The starting design was a 112-residue nanobody set against the chromosome segregation protein ParM from Alteromonadales.

Target sequence: MRISKTQKDVLLVLYHILSKGVLRPIPSADLLAMINSSRDKALAASNFRVSCHTLADNGLIQLTRGSGLQLQWQLTQEGIKMTTPLYAAWINPLKT

Starting nanobody: EVQLVESGGGLVQAGGSLRLSCVASGIDIGDLVLAWYRQPPGNERDWVATILPGFTNYADSVKGRFTVSRDNAKNTLYLQMNSLEPEDTATYYCWDYYSNIWGQGTLVTVSS

Folding the sequences together gives this model.
């Protein structure tokens, strides 16, 4: 399965916050802000939304609606499995 | 249906050790994401540790003292707590990311 740079960023950030004990699904606005905190050029909201929905269609993340019907995202079990090697490389780029 | 049952809590003196167990049923804990949380009396639930496939992370307050492990044959998540301090007094909960299910909790009291 081919994953774009934007899709990787979504997966990696979701994996990272999960590793830090975040229990709940993450609202779209918060997730986008976290991704953009480390980018030189901000990811456009439309591209972010398309990437999240594509990841969801592929079964890697799932959408829930929180209070006020805001969109929220979390990794699925398959998403965790796929992201684990990506995250390991991301935090330790000198190891394979 | 998924159930998580914590056990192993109790009264222990400061400096002591205790091992908590979380037995899962209805799921295999194999490559799941599991976590330990604790709720000190009168406070909110705090994250303690997370175990992911190939990776374990700890809160700074317990790093070096607590160790998470899993035993797939017994379908059990463990929390080994060493060098316990009165500040570790809390109800400890295990949590499964996939099912979003919590255990009932097990009380740990550390006396000075």
């Amino acid at each position: 399965m081919r994953i774009s740079k934007t899709q990787k960023d979504v997966l990696l950030v979701l994996y990272h916050i999960l590793s830090k004990g975040v229990l709940r699904p993450i609202p779209s606005a918060d997730l986008l802000a976290m991704i953009n905190s480390s980018r030189d050029k901000a990811l456009a909201a439309s591209n972010f939304r398309v990437s999240c929905h594509t990841l969801a269609d592929n079964g890697l993340i799932q959408l829930t609606r929180g209070s006020g019907l805001q969109l929220q995202w979390q990794l699925t079990q398959e998403g965790i499995k796929m992201t684990t090697p990506l995250y390991a490389a991301w935090i330790n780029p000198l190891k394979t | 249906e998924v159930q998580l049952v914590e056990s192993g809590g109790g009264l222990v003196q400061a400096g002591g050790s205790l091992r908590l167990s979380c037995v899962a049923s209805g799921i295999d804990i194999g490559d799941l994401v599991l976590a330990w949380y604790r709720q000190p009396p009168g406070n909110e639930r705090d994250w303690v540790a997370t175990i992911l496939p190939g990776f374990t992370n700890y809160a700074d307050s317990v790093k070096g003292r607590f160790t998470v492990s899993r035993d797939n044959a017994k379908n059990t998540l463990y929390l080994q707590m060493n060098s316990l301090e009165p500040e570790d007094t809390a109800t400890y909960y295990c949590w499964d990311y996939y099912s979003n299910i919590w255990g009932q909790g097990t009380l740990v009291t550390v006396s000075s």

Residues are numbered sequentially along each chain, without an antibody numbering scheme. All structures and outcomes here were computed, and no affinity was measured.

The nanobody's CDR2 lay along a target helix: L52 touched the target's Y15, L18 and S19, F55 reached its S19, Y87 and I91, and N57 hydrogen-bonded to its S19 backbone. In CDR3, Y97 rested against the target's L18, L75 and I80 and hydrogen-bonded to the L75 backbone, while Y98 met target Q77. V33 of CDR1 and P53 of CDR2 also touched target I80. Framework residues Y37, W47 and W102, together with W95 of CDR3, covered the target's K20, G21 and L23.

Each new design was made from the best so far, called the reference, and compared with it. Mutations always refer to the nanobody.

The first design combined Y97L and Y98H in CDR3 and underperformed the starting nanobody in silico. It gave no reliable pose, so its contacts were unknown. Leucine lacks the hydroxyl and broad ring that Y97 had presented to the target's L18, L75 and I80, a plausible cost, although histidine beside target Q77 may also have contributed.

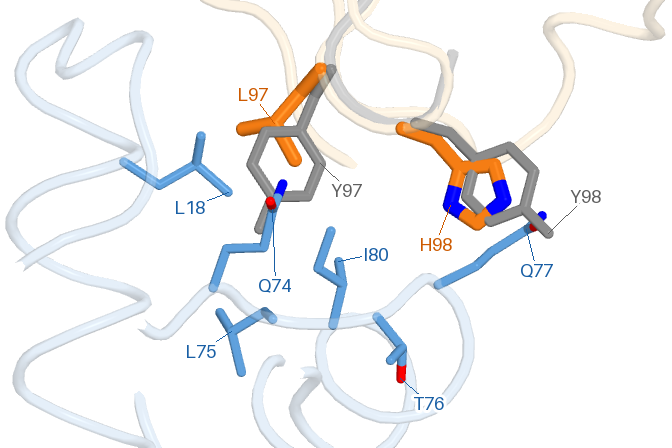
Y97L and Y98H laid onto the reference pose near target L18, L75, Q77 and I80, with old side chains gray, new ones orange and target residues blue. Dashes in these pictures mark polar contacts in a single prediction; the text follows the consensus of the predictions, so the two can differ.

With L52K and F55Y in CDR2, the design again underperformed and could not be placed with confidence. Lysine brought a charge to where leucine had met the target's Y15, L18 and S19, and tyrosine added a hydroxyl to the ring near its Y87 and I91. Either polar group might have been awkward to bury.

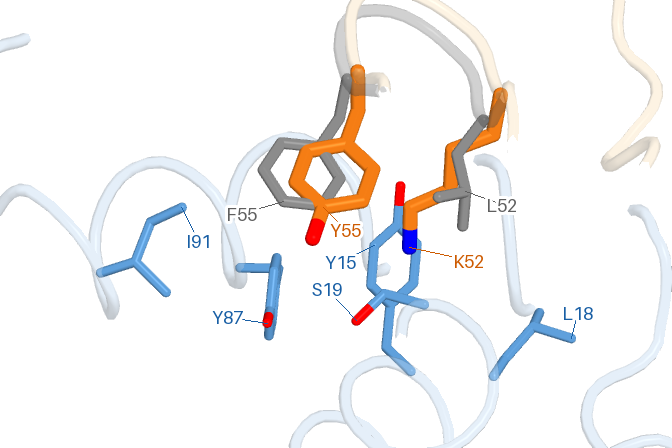
L52K and F55Y overlaid on the reference pose, with target Y15, L18, S19, Y87 and I91.

Another CDR2 pair, T50K and P53A, also underperformed in silico, leaving the binding mode uncertain. T50 had only grazed the target's L18, S19 and G21, where a long, charged lysine may have found little room. Alanine removed the proline ring that had lain against target I80 and probably stiffened the loop.

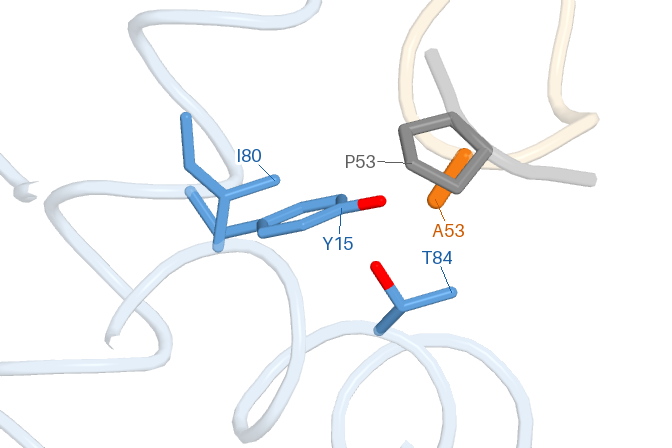
P53A overlaid on the reference pose, near target Y15, I80 and T84.

D31W in CDR1, together with T50V in CDR2, outperformed the reference in silico and replaced it. D31 had made no consistent contact, whereas tryptophan reached target K81, whose long side chain can lie along an aromatic ring. Valine, shaped like threonine but nonpolar, met target L23. Elsewhere, F55 gained the target's Y15 and Y97 its L23 and R24, while Y37 lost its hydrogen bond and packing with target G21, and V33 drew away from target L18. Either new nonpolar contact could have supplied the gain.

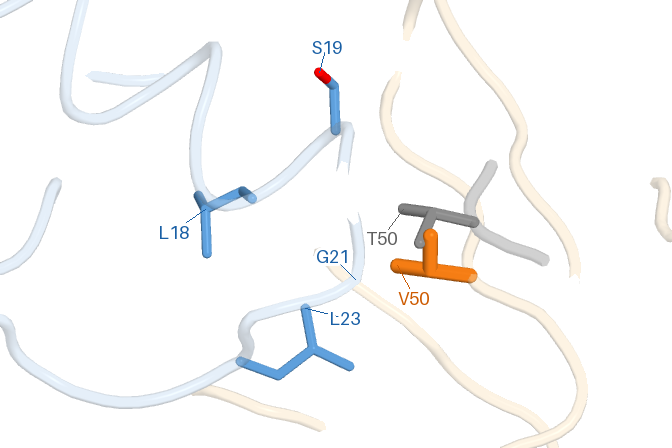
T50V beside target L18, S19, G21 and L23.

The single CDR3 mutation Y98V outperformed that design and was carried forward. In the reference, Y98 had spread over the target's L75, T76, Q77 and I80 and hydrogen-bonded to the backbone of the first two. Valine kept only Q77. However, the W31 backbone now hydrogen-bonded to target Q77, V33 regained target L18, and P53 reached target T84, although Y97 lost target R24. The smaller side chain may have let the other loops settle closer, showing how a residue with many contacts can still be a poor fit.

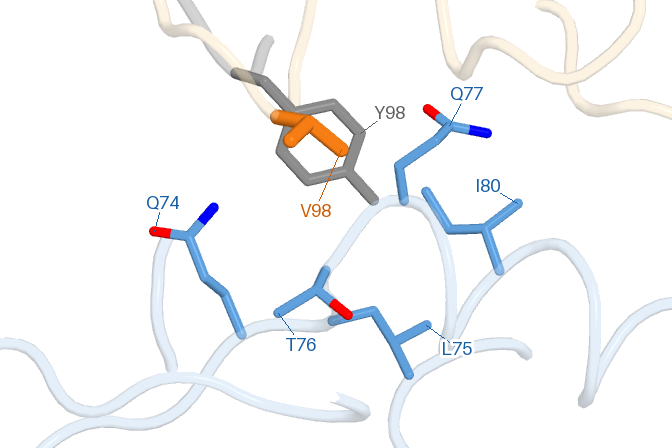
Y98V next to the target segment from Q74 to Q77, and I80.

Adding L32N in CDR1 and G54D in CDR2 gave a design that outperformed the reference in silico and took its place. Leucine had merely brushed target Q77, and asparagine was similarly peripheral, near the target's Q77 and I80. Aspartate lay against target T84, where glycine had made no lasting contact. Polar side chains may suit these edge positions, but their separate contributions were unresolved.

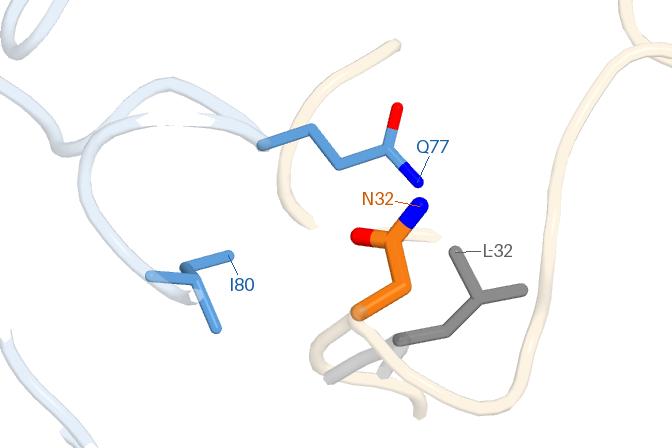
L32N near target Q77 and I80.

V33T in CDR1 with Y97W in CDR3 underperformed by a wide margin. Threonine only skimmed the target's L18 and I80, whereas valine had sat firmly on I80. Tryptophan kept the hydrogen bond to the target's L75 backbone and reached its R24, but lost packing on L75 and I80 and the backbone hydrogen bond to Q74. W31 also left target T84. Both mutations loosened the cover over target I80, which suggested that this nonpolar residue mattered.

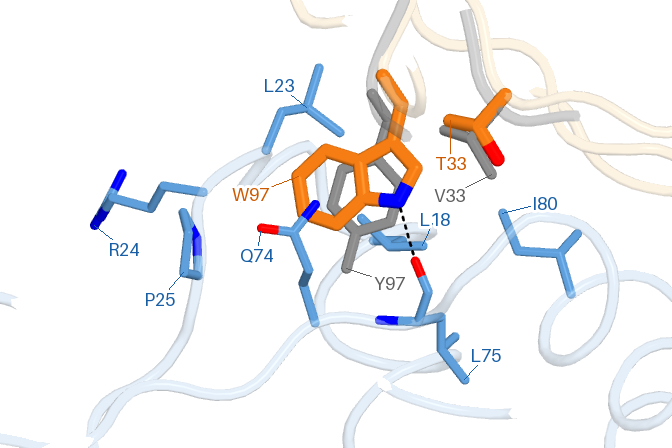
Y97W and V33T among target L18, L23, R24, Q74, L75 and I80.

Pairing V50L in CDR2 with W95E in CDR3 produced a design that underperformed heavily in silico and had no dependable pose. Both original residues had rested on target L23. Glutamate offered that leucine a charge in place of a large nonpolar ring, and the longer side chain at position 50 may have crowded the site.

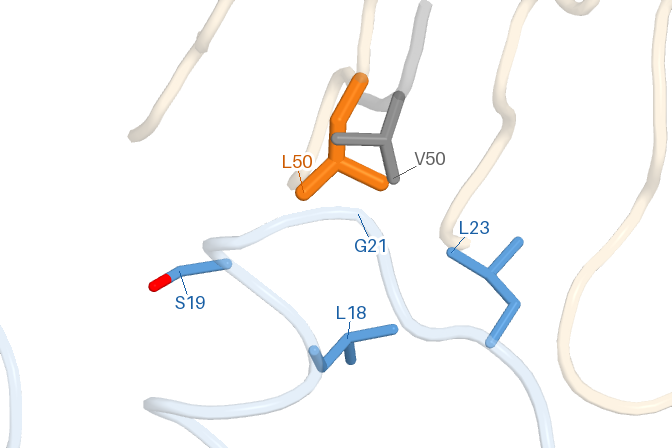
V50L with target L18, S19, G21 and L23.

The design carrying W31T in CDR1 and N57W in CDR2 substantially underperformed the reference. Threonine gave up tryptophan's contacts with the target's K81 and T84 and just grazed its Q77. The new W57 spread across the target's Y15, L18, S19 and Y87, but lacked asparagine's hydrogen bond to the S19 backbone. N32 gained a hydrogen bond to target Q77 and F55 reached target A88, while Y97 lost target Q74. The added contacts apparently did not make up for those surrendered.

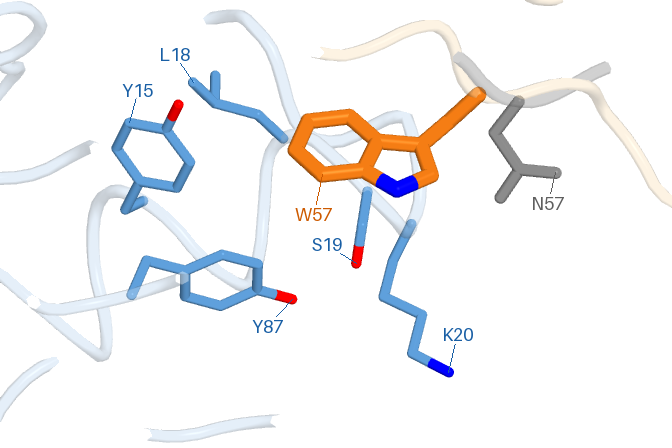
N57W against target Y15, L18, S19 and Y87.

N100Q in CDR3 performed on a par with the reference in silico and was not kept. Asparagine had no persistent contact, whereas the longer glutamine hydrogen-bonded to the target's L23 backbone and touched its P25. V98 also gained target Q77 and a backbone hydrogen bond to target Q74. The contacts did not explain why these additions brought no benefit.

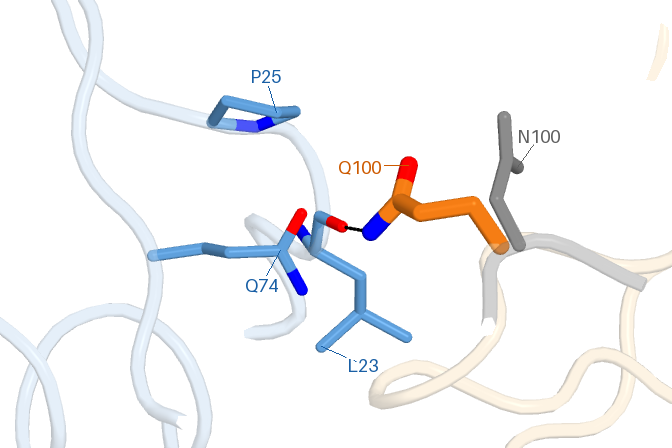
N100Q near target L23, P25 and Q74.

L52G, alone in CDR2, outperformed the reference and became the new one. Leucine had lain on the target's Y15, L18 and S19, and glycine made no steady contact at all. Yet F55 now reached target L18, and N32 closed onto target Q77. Removing the side chain, or freeing the backbone, probably allowed the neighbouring phenylalanine to fit the helix better.

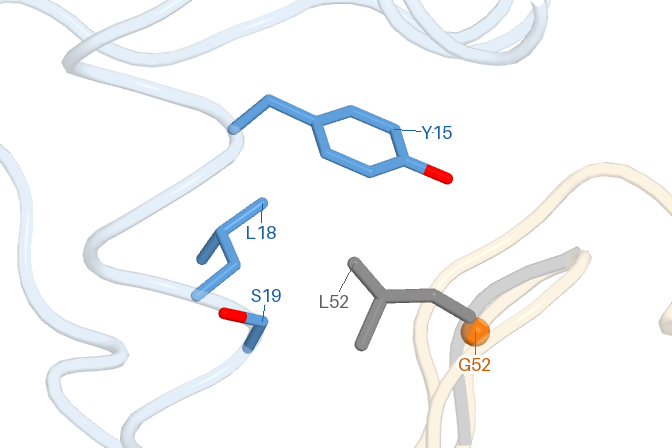
L52G opposite target Y15, L18 and S19.

The CDR2 reversion D54G, combined with Y97R in CDR3, underperformed sharply in silico. Glycine retained only a glancing approach to the target's Y15 and T84. Arginine preserved the contact with target L18 and the hydrogen bond to the L75 backbone, but lost tyrosine's packing on L23, Q74, L75 and I80 and its backbone hydrogen bond to Q74. N32 and V98 also lost their target partners. A flexible, charged side chain seemed a poor match for this largely nonpolar site, though the reversion may have shared the blame.

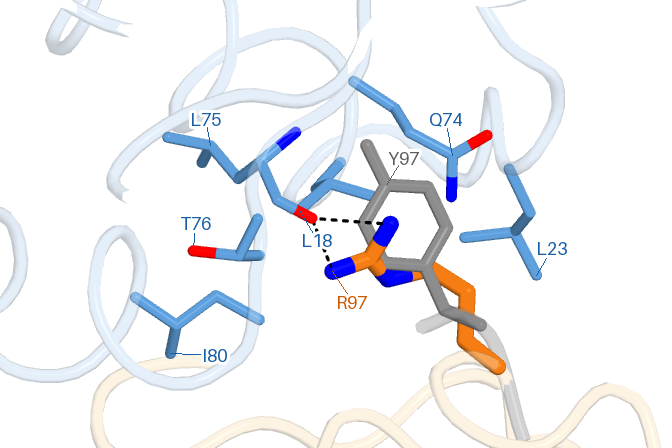
Y97R among target L18, L23, Q74, L75 and I80.

Restoring the original CDR3 tyrosine through V98Y gave a design that greatly underperformed the reference. Both side chains touched target T76, so the contacts offered no explanation. The result nevertheless agreed with the earlier Y98V mutation: valine was preferred in two different backgrounds, perhaps because it was more compact.

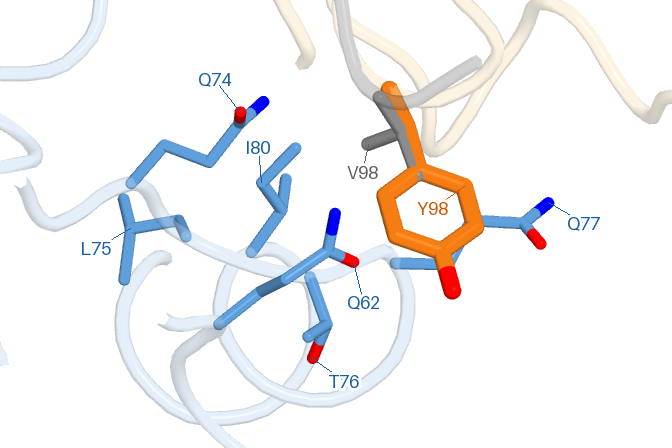
V98Y near target Q62, T76, Q77 and I80.

When F55D in CDR2 accompanied Y97I in CDR3, the design underperformed severely in silico and no credible pose emerged. Two aromatic rings had gone at once. Aspartate placed a charge where F55 had covered the target's Y15, L18 and S19, while isoleucine could not supply tyrosine's side-chain hydrogen bond to the target's L75 backbone.

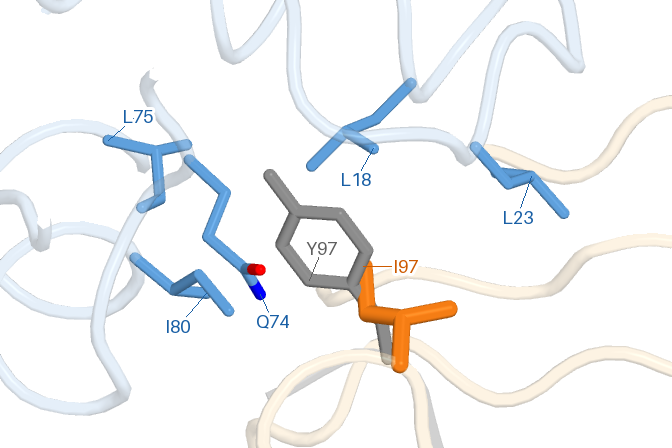
Y97I overlaid on the reference pose, with target L18, L23, Q74, L75 and I80.

N57W with Y97I likewise underperformed by a large margin, without a trustworthy pose. The mutations removed the side chains that had hydrogen-bonded to the target backbone at S19 and L75, possibly releasing an anchor in both CDR2 and CDR3. Each had appeared in another underperforming pair, but neither had been tested alone.

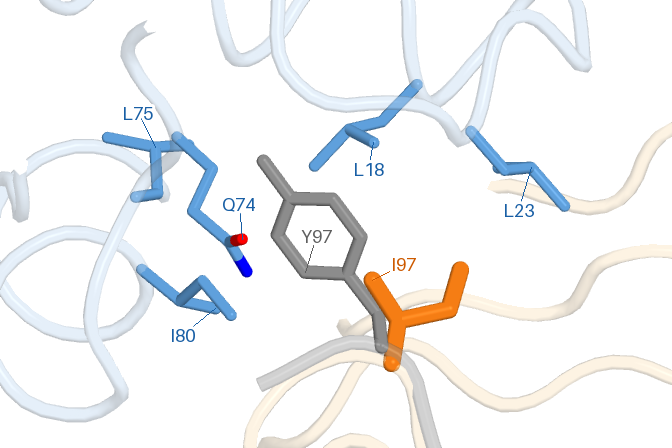
Y97I from the design also carrying N57W, laid onto the reference pose near target L18, L23, L75 and I80.

On its own, F55E in CDR2 markedly underperformed the reference in silico. Glutamate still touched the target's Y15 and S19 and even hydrogen-bonded to Y15, but it lost L18. The backbones of D28 and W31 gained hydrogen bonds to target Q77, N32 lost that residue, and V98 shifted to it from target T76. New hydrogen bonds evidently did not substitute for a nonpolar ring over target L18.

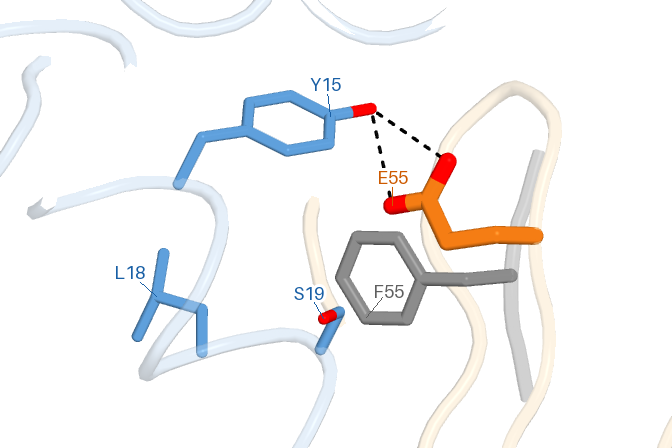
F55E against target Y15, L18 and S19.

The best design overall was therefore the one completed by L52G. It carried D31W, L32N, T50V, L52G, G54D and Y98V, had a confidently predicted interface, and far outperformed the starting nanobody in silico.

Final nanobody: EVQLVESGGGLVQAGGSLRLSCVASGIDIGWNVLAWYRQPPGNERDWVAVIGPDFTNYADSVKGRFTVSRDNAKNTLYLQMNSLEPEDTATYYCWDYVSNIWGQGTLVTVSS

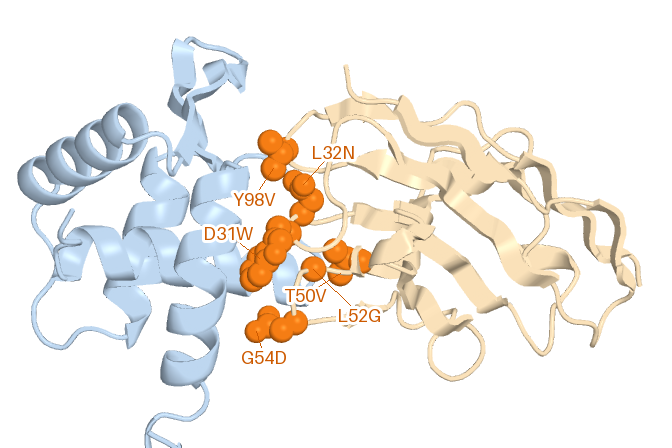
The final complex, with the target pale blue, the nanobody pale orange and side chains that differ from the start shown as orange spheres.

The predictions favored a binder that covered the target's nonpolar L18, L23, L75 and I80 and hydrogen-bonded to the nearby backbone. Binder Y97 touched all four and bonded to the target's Q74 and L75. Every design replacing it underperformed, although each carried a second mutation. Binder F55 supplied an aromatic face for the target's Y15, L18 and S19, with the small amide of N57 bonding to the S19 backbone. Binder V50, W95 and Y37 enclosed target L23, while V33 and P53 covered target I80. At the edge, the favored design placed a tryptophan at binder position 31 against the target's K81 and T84, with polar residues at binder positions 32 and 54.

The predictions also favored less bulk at two binder positions, glycine over leucine at 52 and valine over tyrosine at 98. They argued against an acidic residue at 55 and, less directly, against charges at 50, 52, 95 or 97 and tryptophan at 57. Extra contacts alone did not ensure better predicted binding, especially when they came at the expense of the nonpolar cover.